Target, a phage tail protein from Ruminococcus (possibly a single domain of it): MTIQGLSFISKILSENEIPYSFGEWSGEIGYPYFVGDYTETEPLYEYAETEDTFMLTGTSRVSDAVLDLEKYKAKIRQLFPPEGLTECFPDGCAIAVMYSDSSYIPTGTDDLRRIQINLKIKEWRVK

Starting design, a 68-residue minibinder: NKLIDKIIMILDMYEIFKLQKNYEKNFDFIYKYFVEEEDDEEEKKILKKLIKKLKKKAKKLIKKKLKQ

Predicted structure:
Amino acid sequence: MTIQGLSFISKILSENEIPYSFGEWSGEIGYPYFVGDYTETEPLYEYAETEDTFMLTGTSRVSDAVLDLEKYKAKIRQLFPPEGLTECFPDGCAIAVMYSDSSYIPTGTDDLRRIQINLKIKEWRVK
Amino acid sequence: NKLIDKIIMILDMYEIFKLQKNYEKNFDFIYKYFVEEEDDEEEKKILKKLIKKLKKKAKKLIKKKLKQ
């Protein structure tokens, strides 16, 4: 995944007031917060587009953490719908960000809830 | 083969761009970088014809969805 693609996702999340940082949470202690990471899939063909999975992991510790996380999930799915949010850049690159799926992750305690939201990322370099 | 690679990329972009409300802007991007910036006149003709056909198909799909 390119720096340009990471910056695009960060911009969209920031503009929509989603508490987010890449790699590890770096903001003020509090809930909820989202941490981004990605996995790359090597292209099957030399000239195939890159297809990555971007993982948004949300954590909350409140009396209704599941409802809180579900509200952010719905907002993220609205920003990055399954049909995709696309952007074309002036340098001849393009990106598509598509909602894929989500699942809750065990935390070891009942009052700490964590969801992983997976986005499918396609990037094209025309130039 | 450079031309084949360009055609594959255009078709892959088309599959996603045809679903977007701003599909005309997305096709302008494709036209600019695959046609306007192409120096080979023969490849340019082939790519222009392909993009024109795909844009017409996308327009037809959008109109069909709006009727629903």
């Amino acid at each position: 995944m390119t720096i340009q693609g990471l910056s695009f996702i960060s911009k969209i999340l920031s503009e929509n007031e989603i508490p987010y940082s890449f790699g590890e949470w770096s903001g003020e202690i509090g809930y909820p917060y989202f941490v981004g990471d990605y996995t790359e899939t090597e292209p099957l063909y030399e000239y195939a587009e890159t297809e990555d999975t971007f993982m948004l992991t949300g954590t909350s510790r409140v009396s209704d953490a599941v409802l809180d996380l579900e509200k952010y999930k719905a907002k993220i799915r609205q920003l990055f719908p399954p049909e995709g949010l696309t952007e074309c850049f002036p340098d001849g690159c393009a990106i598509a960000v598509m909602y894929s799926d989500s699942s809750y992750i065990p935390t070891g305690t009942d009052d700490l809830r964590r969801i992983q939201i997976n986005l499918k990322i396609k990037e094209w370099r025309v130039k | 083969n450079k031309l084949i690679d360009k055609i594959i990329m255009i078709l892959d972009m088309y599959e996603i761009f045809k679903l977007q409300k701003n599909y005309e802007k997305n096709f302008d991007f494709i036209y600019k970088y695959f046609v306007e910036e192409e120096d080979d006149e023969e490849e340019k003709k082939i790519l222009k014809k392909l993009i024109k056909k795909l844009k017409k198909k996308a327009k037809k799909l959008i109109k069909k969805k709006l009727k629903q």

The site lay across target strands bearing T86, C88, A94 and W124, bordered by loop residues including Y45, Y47, E49, P90 and V126. The binder met this surface with helices 1 and 2 and the loop between them. All structures here were computed, and every statement about binding came from a prediction rather than a measurement. Each variant was made from the template, meaning the best design up to that point, and all substitutions were in the binder.

Variant 1 combined D to E at position 12, I to L at position 16 and F to Y at position 29. On the target, D12 had bonded with K122 and W124, I16 had touched A96, M98, K122 and W124, and F29 had covered C88, G92, C93, A94 and V126. The calculation strongly disfavored the variant and could not place it reliably. The changes were all chemically conservative, and their effects could not be separated.

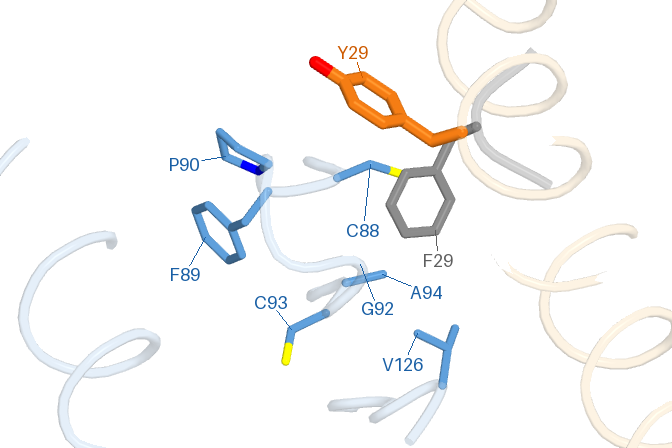
F to Y at position 29, with the old side chain gray, the new one orange and target residues, including C88, A94 and V126, blue. Each close-up shows one of several predicted models, with close polar atoms joined by dashes; a bond that most other predictions lack is treated as absent in the text.

Variant 2 carried M to R at position 9, Q to M at position 20 and Y to E at position 33. M9 had rested on target W124, R125 and V126. The others had hydrogen-bonded to the target backbone, Q20 at E83 and G84, and Y33 at P90 and G92. Binding was predicted to weaken greatly, and no trustworthy complex emerged. New charges beside nonpolar surface may have contributed.

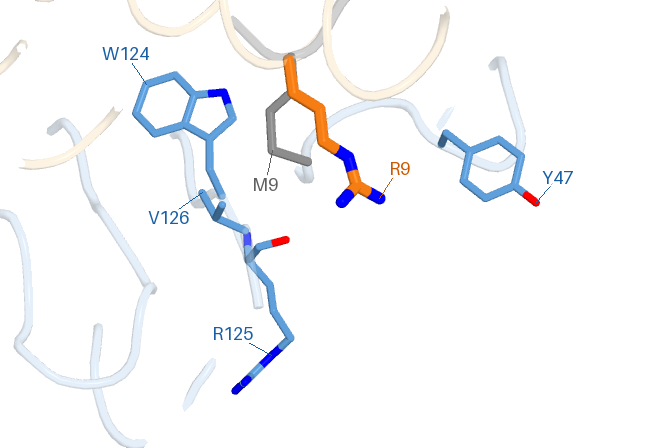
M to R at position 9, overlaid on the template's pose, near target Y47, W124, R125 and V126.

Variant 3 changed M to Y at position 9, L to N at position 19 and F to L at position 29. M9 had lain against target W124 through V126, L19 against target E83, and F29 over the target patch around C88 and A94. It underperformed badly in silico, with an uncertain binding geometry. Added bulk at 9 and the loss of a ring at 29 were both plausible causes.

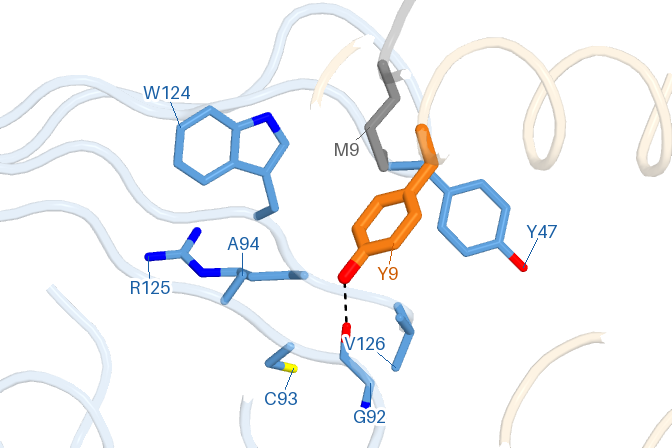
M to Y at position 9, with target Y47, W124, R125 and V126.

Variant 4 had one substitution, F to L at position 17, where the helix 1 ring had contacted target T86 and C88. This alone was expected to reduce affinity sharply, and the binder could no longer be positioned with confidence. Leucine is also hydrophobic, which suggested that the size or flat shape of phenylalanine mattered.

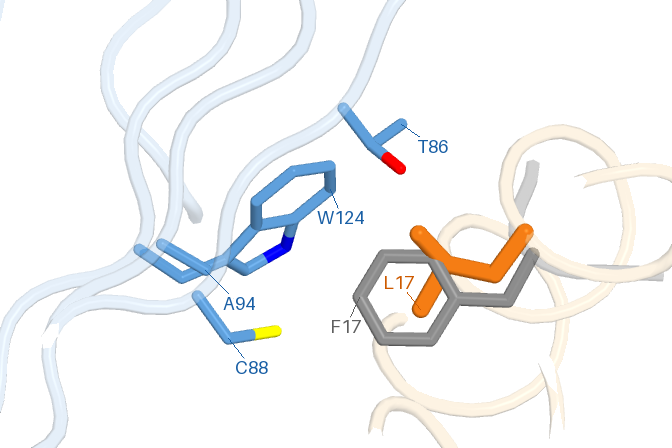
F to L at position 17, with target T86, C88, A94 and W124.

Variant 5 altered helix 2 with N to F at position 26, I to L at position 30 and Y to N at position 33. N26 had hydrogen-bonded to target T86, I30 had no lasting contact, and Y33 had spanned target P90 through G92, V126 and K127. The variant outperformed the starting design in silico and became the template. F26 now lay on target C88 and N33 on target V126, while L30 stayed out of the interface. Binder F17 reached target W124, and binder K25 formed a salt bridge with target E87. Packing was lost between binder D12, I16 and L19 and target W124, M98 and E83, respectively. Extra nonpolar cover for target C88 may have outweighed the losses, although no substitution was tested alone.

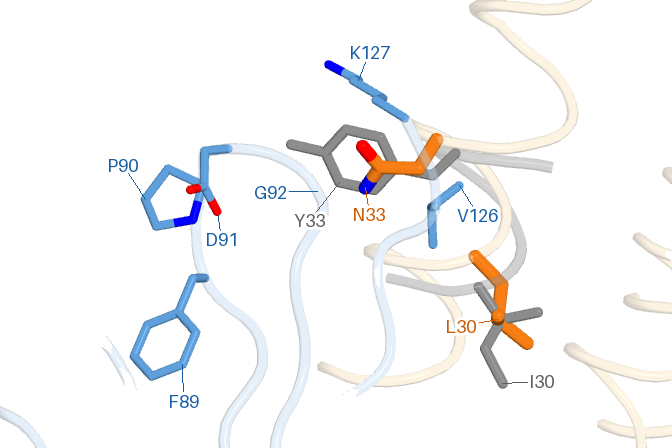
Y to N at position 33 and I to L at position 30, with target P90, G92, V126 and K127.

Variant 6 changed K to R at position 32, where the lysine had only grazed target P90. Predicted binding was essentially unchanged, and the template was kept. R32 made no persistent contact, consistent with an exchange of positive residues at the rim mattering little.

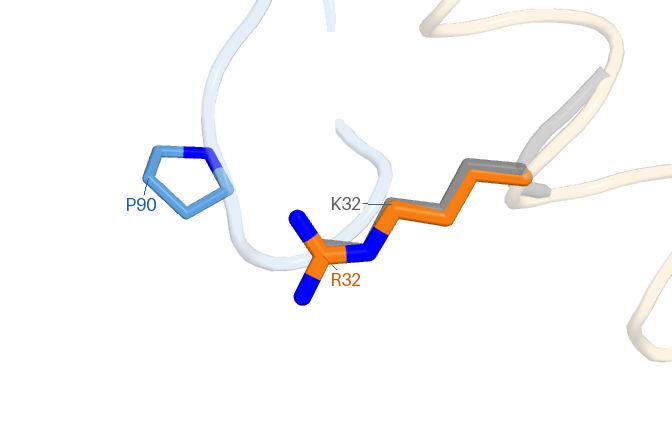
K to R at position 32, with target P90.

Variant 7 brought together D to Y at position 12, M to S at position 13 and F to Y at position 34. D12 had sat near the similarly charged target E49, M13 against target W124, and F34 against target V126. The set was heavily disfavored by the calculation, which gave no dependable arrangement. Serine may have left the target tryptophan poorly covered, though either tyrosine could also have interfered.

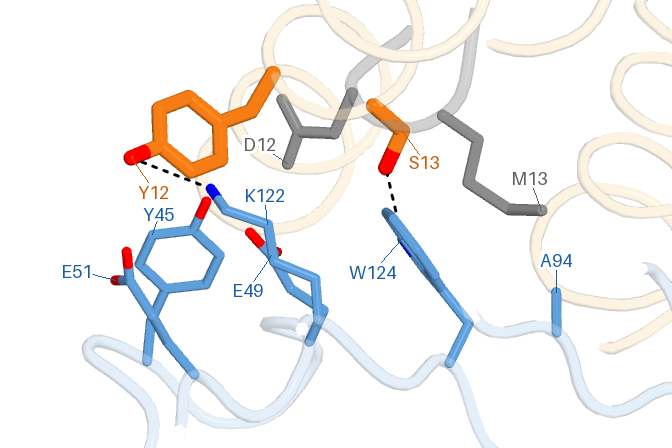
D to Y at position 12 and M to S at position 13, with target Y45, E49, K122 and W124.

Variant 8 comprised M to E at position 13, F to L at position 29 and E to L at position 37. M13 had touched target W124, F29 had covered the target's C88 patch, and E37 had brushed target K127. A large loss of affinity was predicted, and the bound position was unresolved. A charge beside the tryptophan and a smaller side chain over the patch could each have eroded hydrophobic packing.

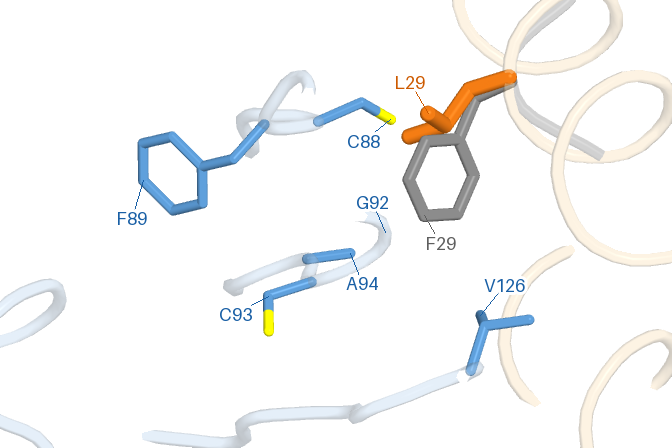
F to L at position 29, superimposed on the template's pose, with target C88, G92, A94 and V126.

Variant 9 introduced I to K at position 8, F to W at position 29 and D to E at position 39. I8 had scarcely reached target Y45, F29 had contacted target C88, G92, C93, A94 and V126, and loop residue D39 had no regular partner. The calculation favored this variant, which became the template. W29 kept the phenylalanine's contacts and added a hydrogen bond to the backbone of target F89. K8 lay against target Y45 and hydrogen-bonded to it, binder K6 met target Y47, and E39 remained unengaged. An indole offers both a broad face and an NH donor, which plausibly suited this strand, but the gain could not be assigned to W29 alone.

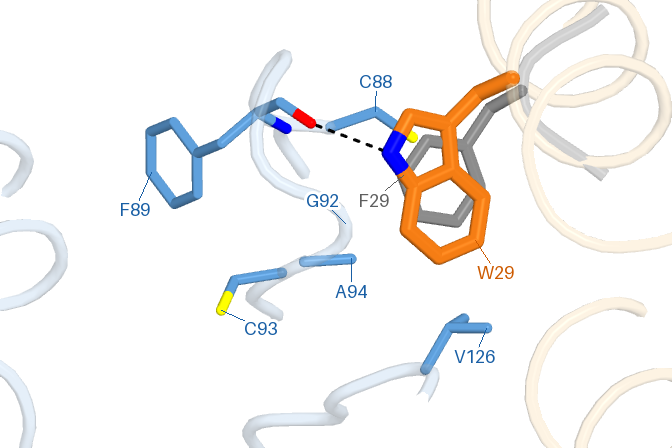
F to W at position 29, with target C88, F89, G92, C93, A94 and V126.

Variant 10 changed F to V at position 17, whose ring by then bridged target T86, C88 and W124. It fell far below the template in silico. V17 held no stable contact, probably being too short. New contacts from binder D12, I16 and K25 to target W124, A96 and C88, respectively, did not compensate.

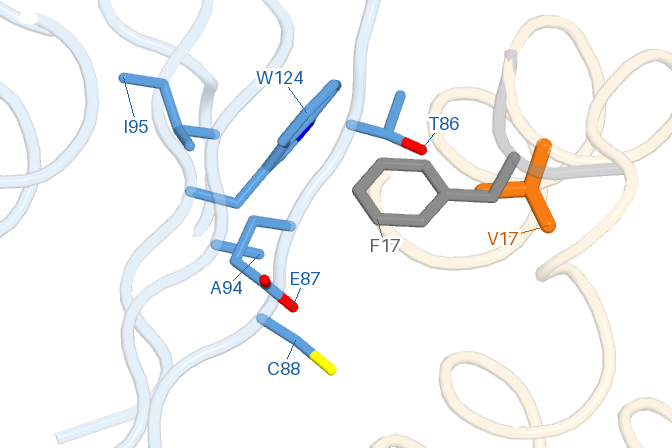
F to V at position 17, with target T86, C88, A94 and W124.

Variant 11 replaced the same ring, lying on target T86, C88 and W124, through F to N at position 17. The substitution was predicted to weaken binding severely. N17 hydrogen-bonded to target T86 and binder I16 gained target A96, while binder Q20 lost its packing against target T86. A polar bond apparently could not replace the aromatic surface that leucine and valine had also lacked.

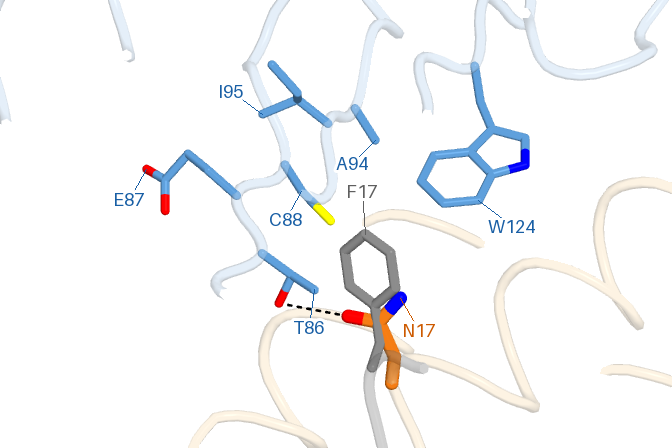
F to N at position 17, with target T86, C88, A94 and W124.

Variant 12 combined M to V at position 9, M to Q at position 13 and W to Q at position 29. On the target, M9 had touched Y47, W124 and V126, M13 had touched W124, and W29 had covered the C88 patch while bonding to F89. Affinity was expected to drop steeply, and no credible complex was obtained. Shrinking or polarizing these hydrophobic side chains probably removed packing from both helices.

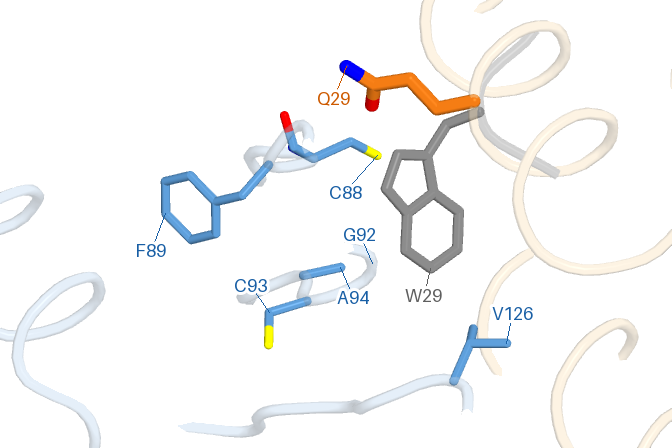
W to Q at position 29, overlaid on the template's pose, with target C88, F89, A94 and V126.

Variant 13 carried K to E at position 8, Q to I at position 20 and W to Q at position 29. K8 had bonded to target Y45, Q20 to the backbone of target G84 and T86, and W29 to target F89 beside the patch it covered. The calculation strongly disfavored it and left its placement in doubt. Sharing Q29 with variant 12 cast suspicion on the loss of tryptophan, without isolating it.

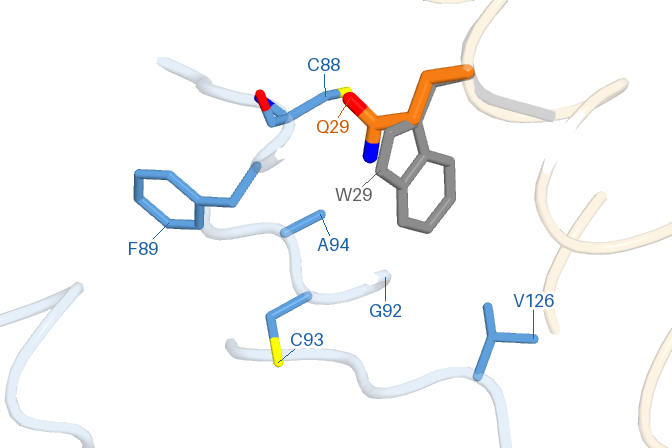
W to Q at position 29, laid over the template's pose, with target C88, F89, G92 and V126.

Variant 14 changed Q to D at position 20, where the loop glutamine had leaned on target T86 and bonded to the backbone of target G84 and T86. This was predicted to strengthen binding and was carried into the template. D20 hydrogen-bonded to target T86, and binder F17 gained contact with target A94. The shorter side chain may have anchored the loop while letting the nearby ring settle more fully.

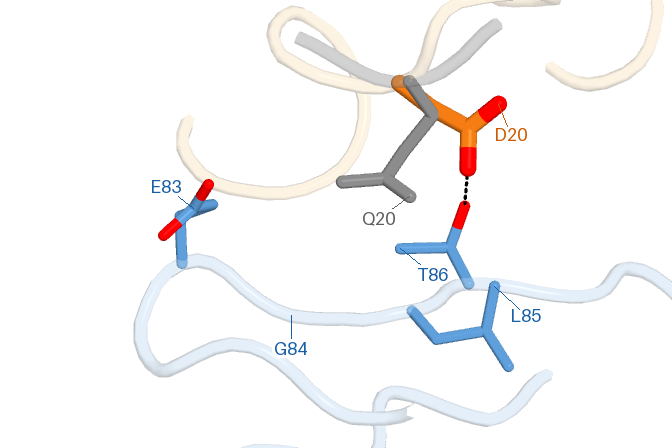
Q to D at position 20, with target E83, G84, L85 and T86.

Variant 15 changed K to Y at position 55, a helix 3 site with no sustained target contact. It performed on a par with the template in silico and was not retained. Y55 likewise stayed off the target, which probably accounted for the indifference.

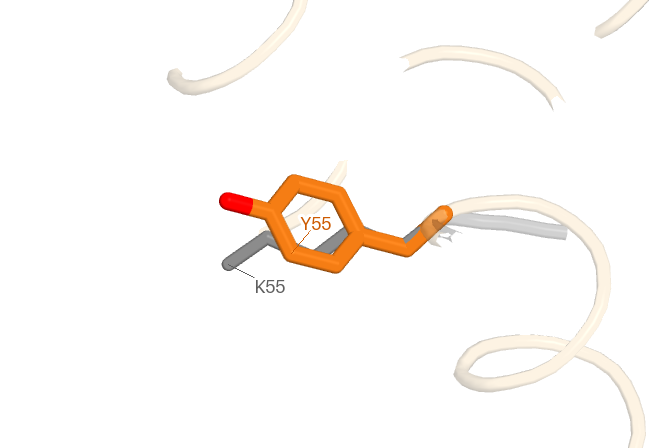
K to Y at position 55, with no target residue near enough to draw.

Variant 16 changed M to F at position 13, where methionine had rested on target W124. The substitution was expected to reduce affinity greatly. F13 still touched that tryptophan, but binder F17 lost target C88 and A94, and binder D5 lost target Y47. Binder K8 gained packing with target Y45, and binder D12 met target E49 and formed a salt bridge with target K122. The rigid ring may have shifted helix 1 enough to unseat F17.

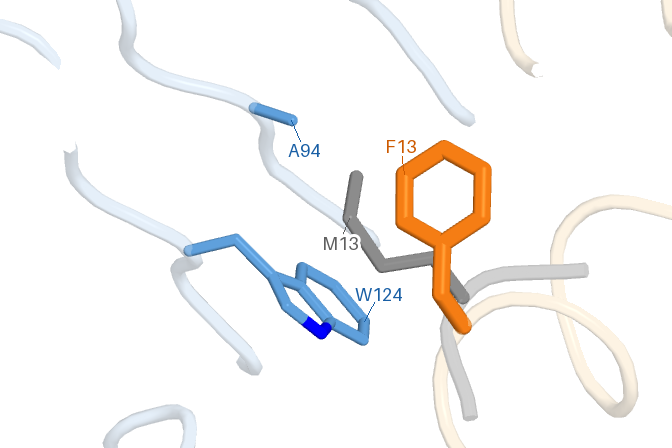
M to F at position 13, with target A94 and W124.

Variant 17 joined D to E at position 12, M to I at position 13 and E to A at position 37. D12 had been near target E49, M13 on target W124, and E37 just within reach of target K127. It underperformed by a wide margin in silico. E12 hydrogen-bonded to target Y45 and W124 but remained near the negative charge of target E49. I13 kept target W124, and A37 had no steady partner. Binder F17 traded target C88 and W124 for E87, and binder F26 also left target C88. As in variant 16, disturbed aromatic packing was a likely cost, though isoleucine was only one possible cause.

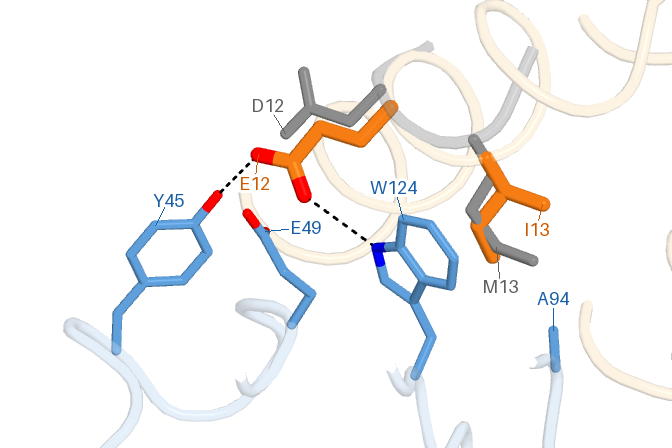
D to E at position 12 and M to I at position 13, with target Y45, E49, A94 and W124.

Variant 18 changed I to Q at position 62 in helix 3, where isoleucine had made no consistent target contact. The calculation favored the substitution, and this variant became the template. Q62 did not engage the target either, so the contacts did not explain the gain.

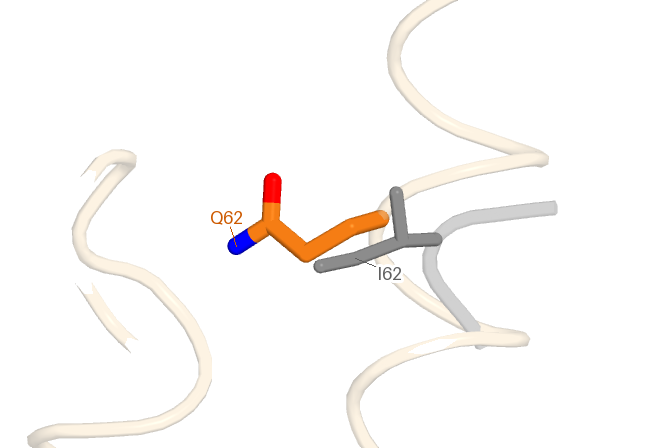
I to Q at position 62, with no target residue near enough to draw.

Variant 19 changed K to I at position 8, restoring the starting residue where lysine by then only skimmed target Y45. Binding was predicted to weaken, and K8 was kept. I8 made similarly faint contact, leaving the cause unclear, although lysine may better suit an exposed edge near acidic target residues.

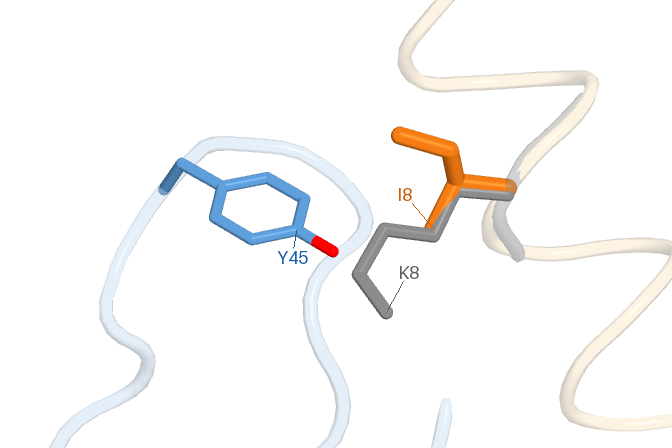
K to I at position 8, with target Y45.

The best design overall was variant 18, which far outperformed the starting design in silico and had a confidently predicted interface. It differed from the start in carrying K8, D20, F26, W29, L30, N33, E39 and Q62.

Final design: NKLIDKIKMILDMYEIFKLDKNYEKFFDWLYKNFVEEEEDEEEKKILKKLIKKLKKKAKKLQKKKLKQ

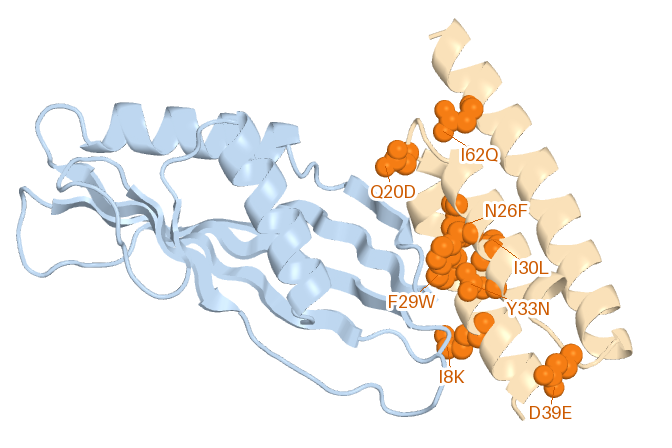
The whole final complex, with the target pale blue, the binder pale orange and side chains that differ from the start as orange spheres.

The predictions favored a binder that covered target C88, A94, W124 and V126 with closely fitting hydrophobic side chains. The clearest preferences were phenylalanine at binder position 17 and flexible methionine at 13, both supported by single substitutions. Tryptophan at 29, with its bond to the target F89 backbone, phenylalanine at 26 and methionine at 9 also belonged to the favored interface, though they were tested only in combinations. Binder I16 completed the cover of target W124, and binder N33 and F34 that of target V126.

Around this core, the predictions favored polar residues: a short hydrogen-bond acceptor, aspartate, at 20 facing target T86, and lysine over isoleucine at 8. The final model also paired binder K25 and E37 with target E87 and K127 in salt bridges, and placed binder D5 and K6 against target Y47. Away from the interface, glutamine was preferred at 62 for no evident reason. The changes to avoid, by these calculations, were smaller nonaromatic residues at 17, phenylalanine at 13, and combinations that shrank position 29 or put charged or polar side chains at 9 and 13.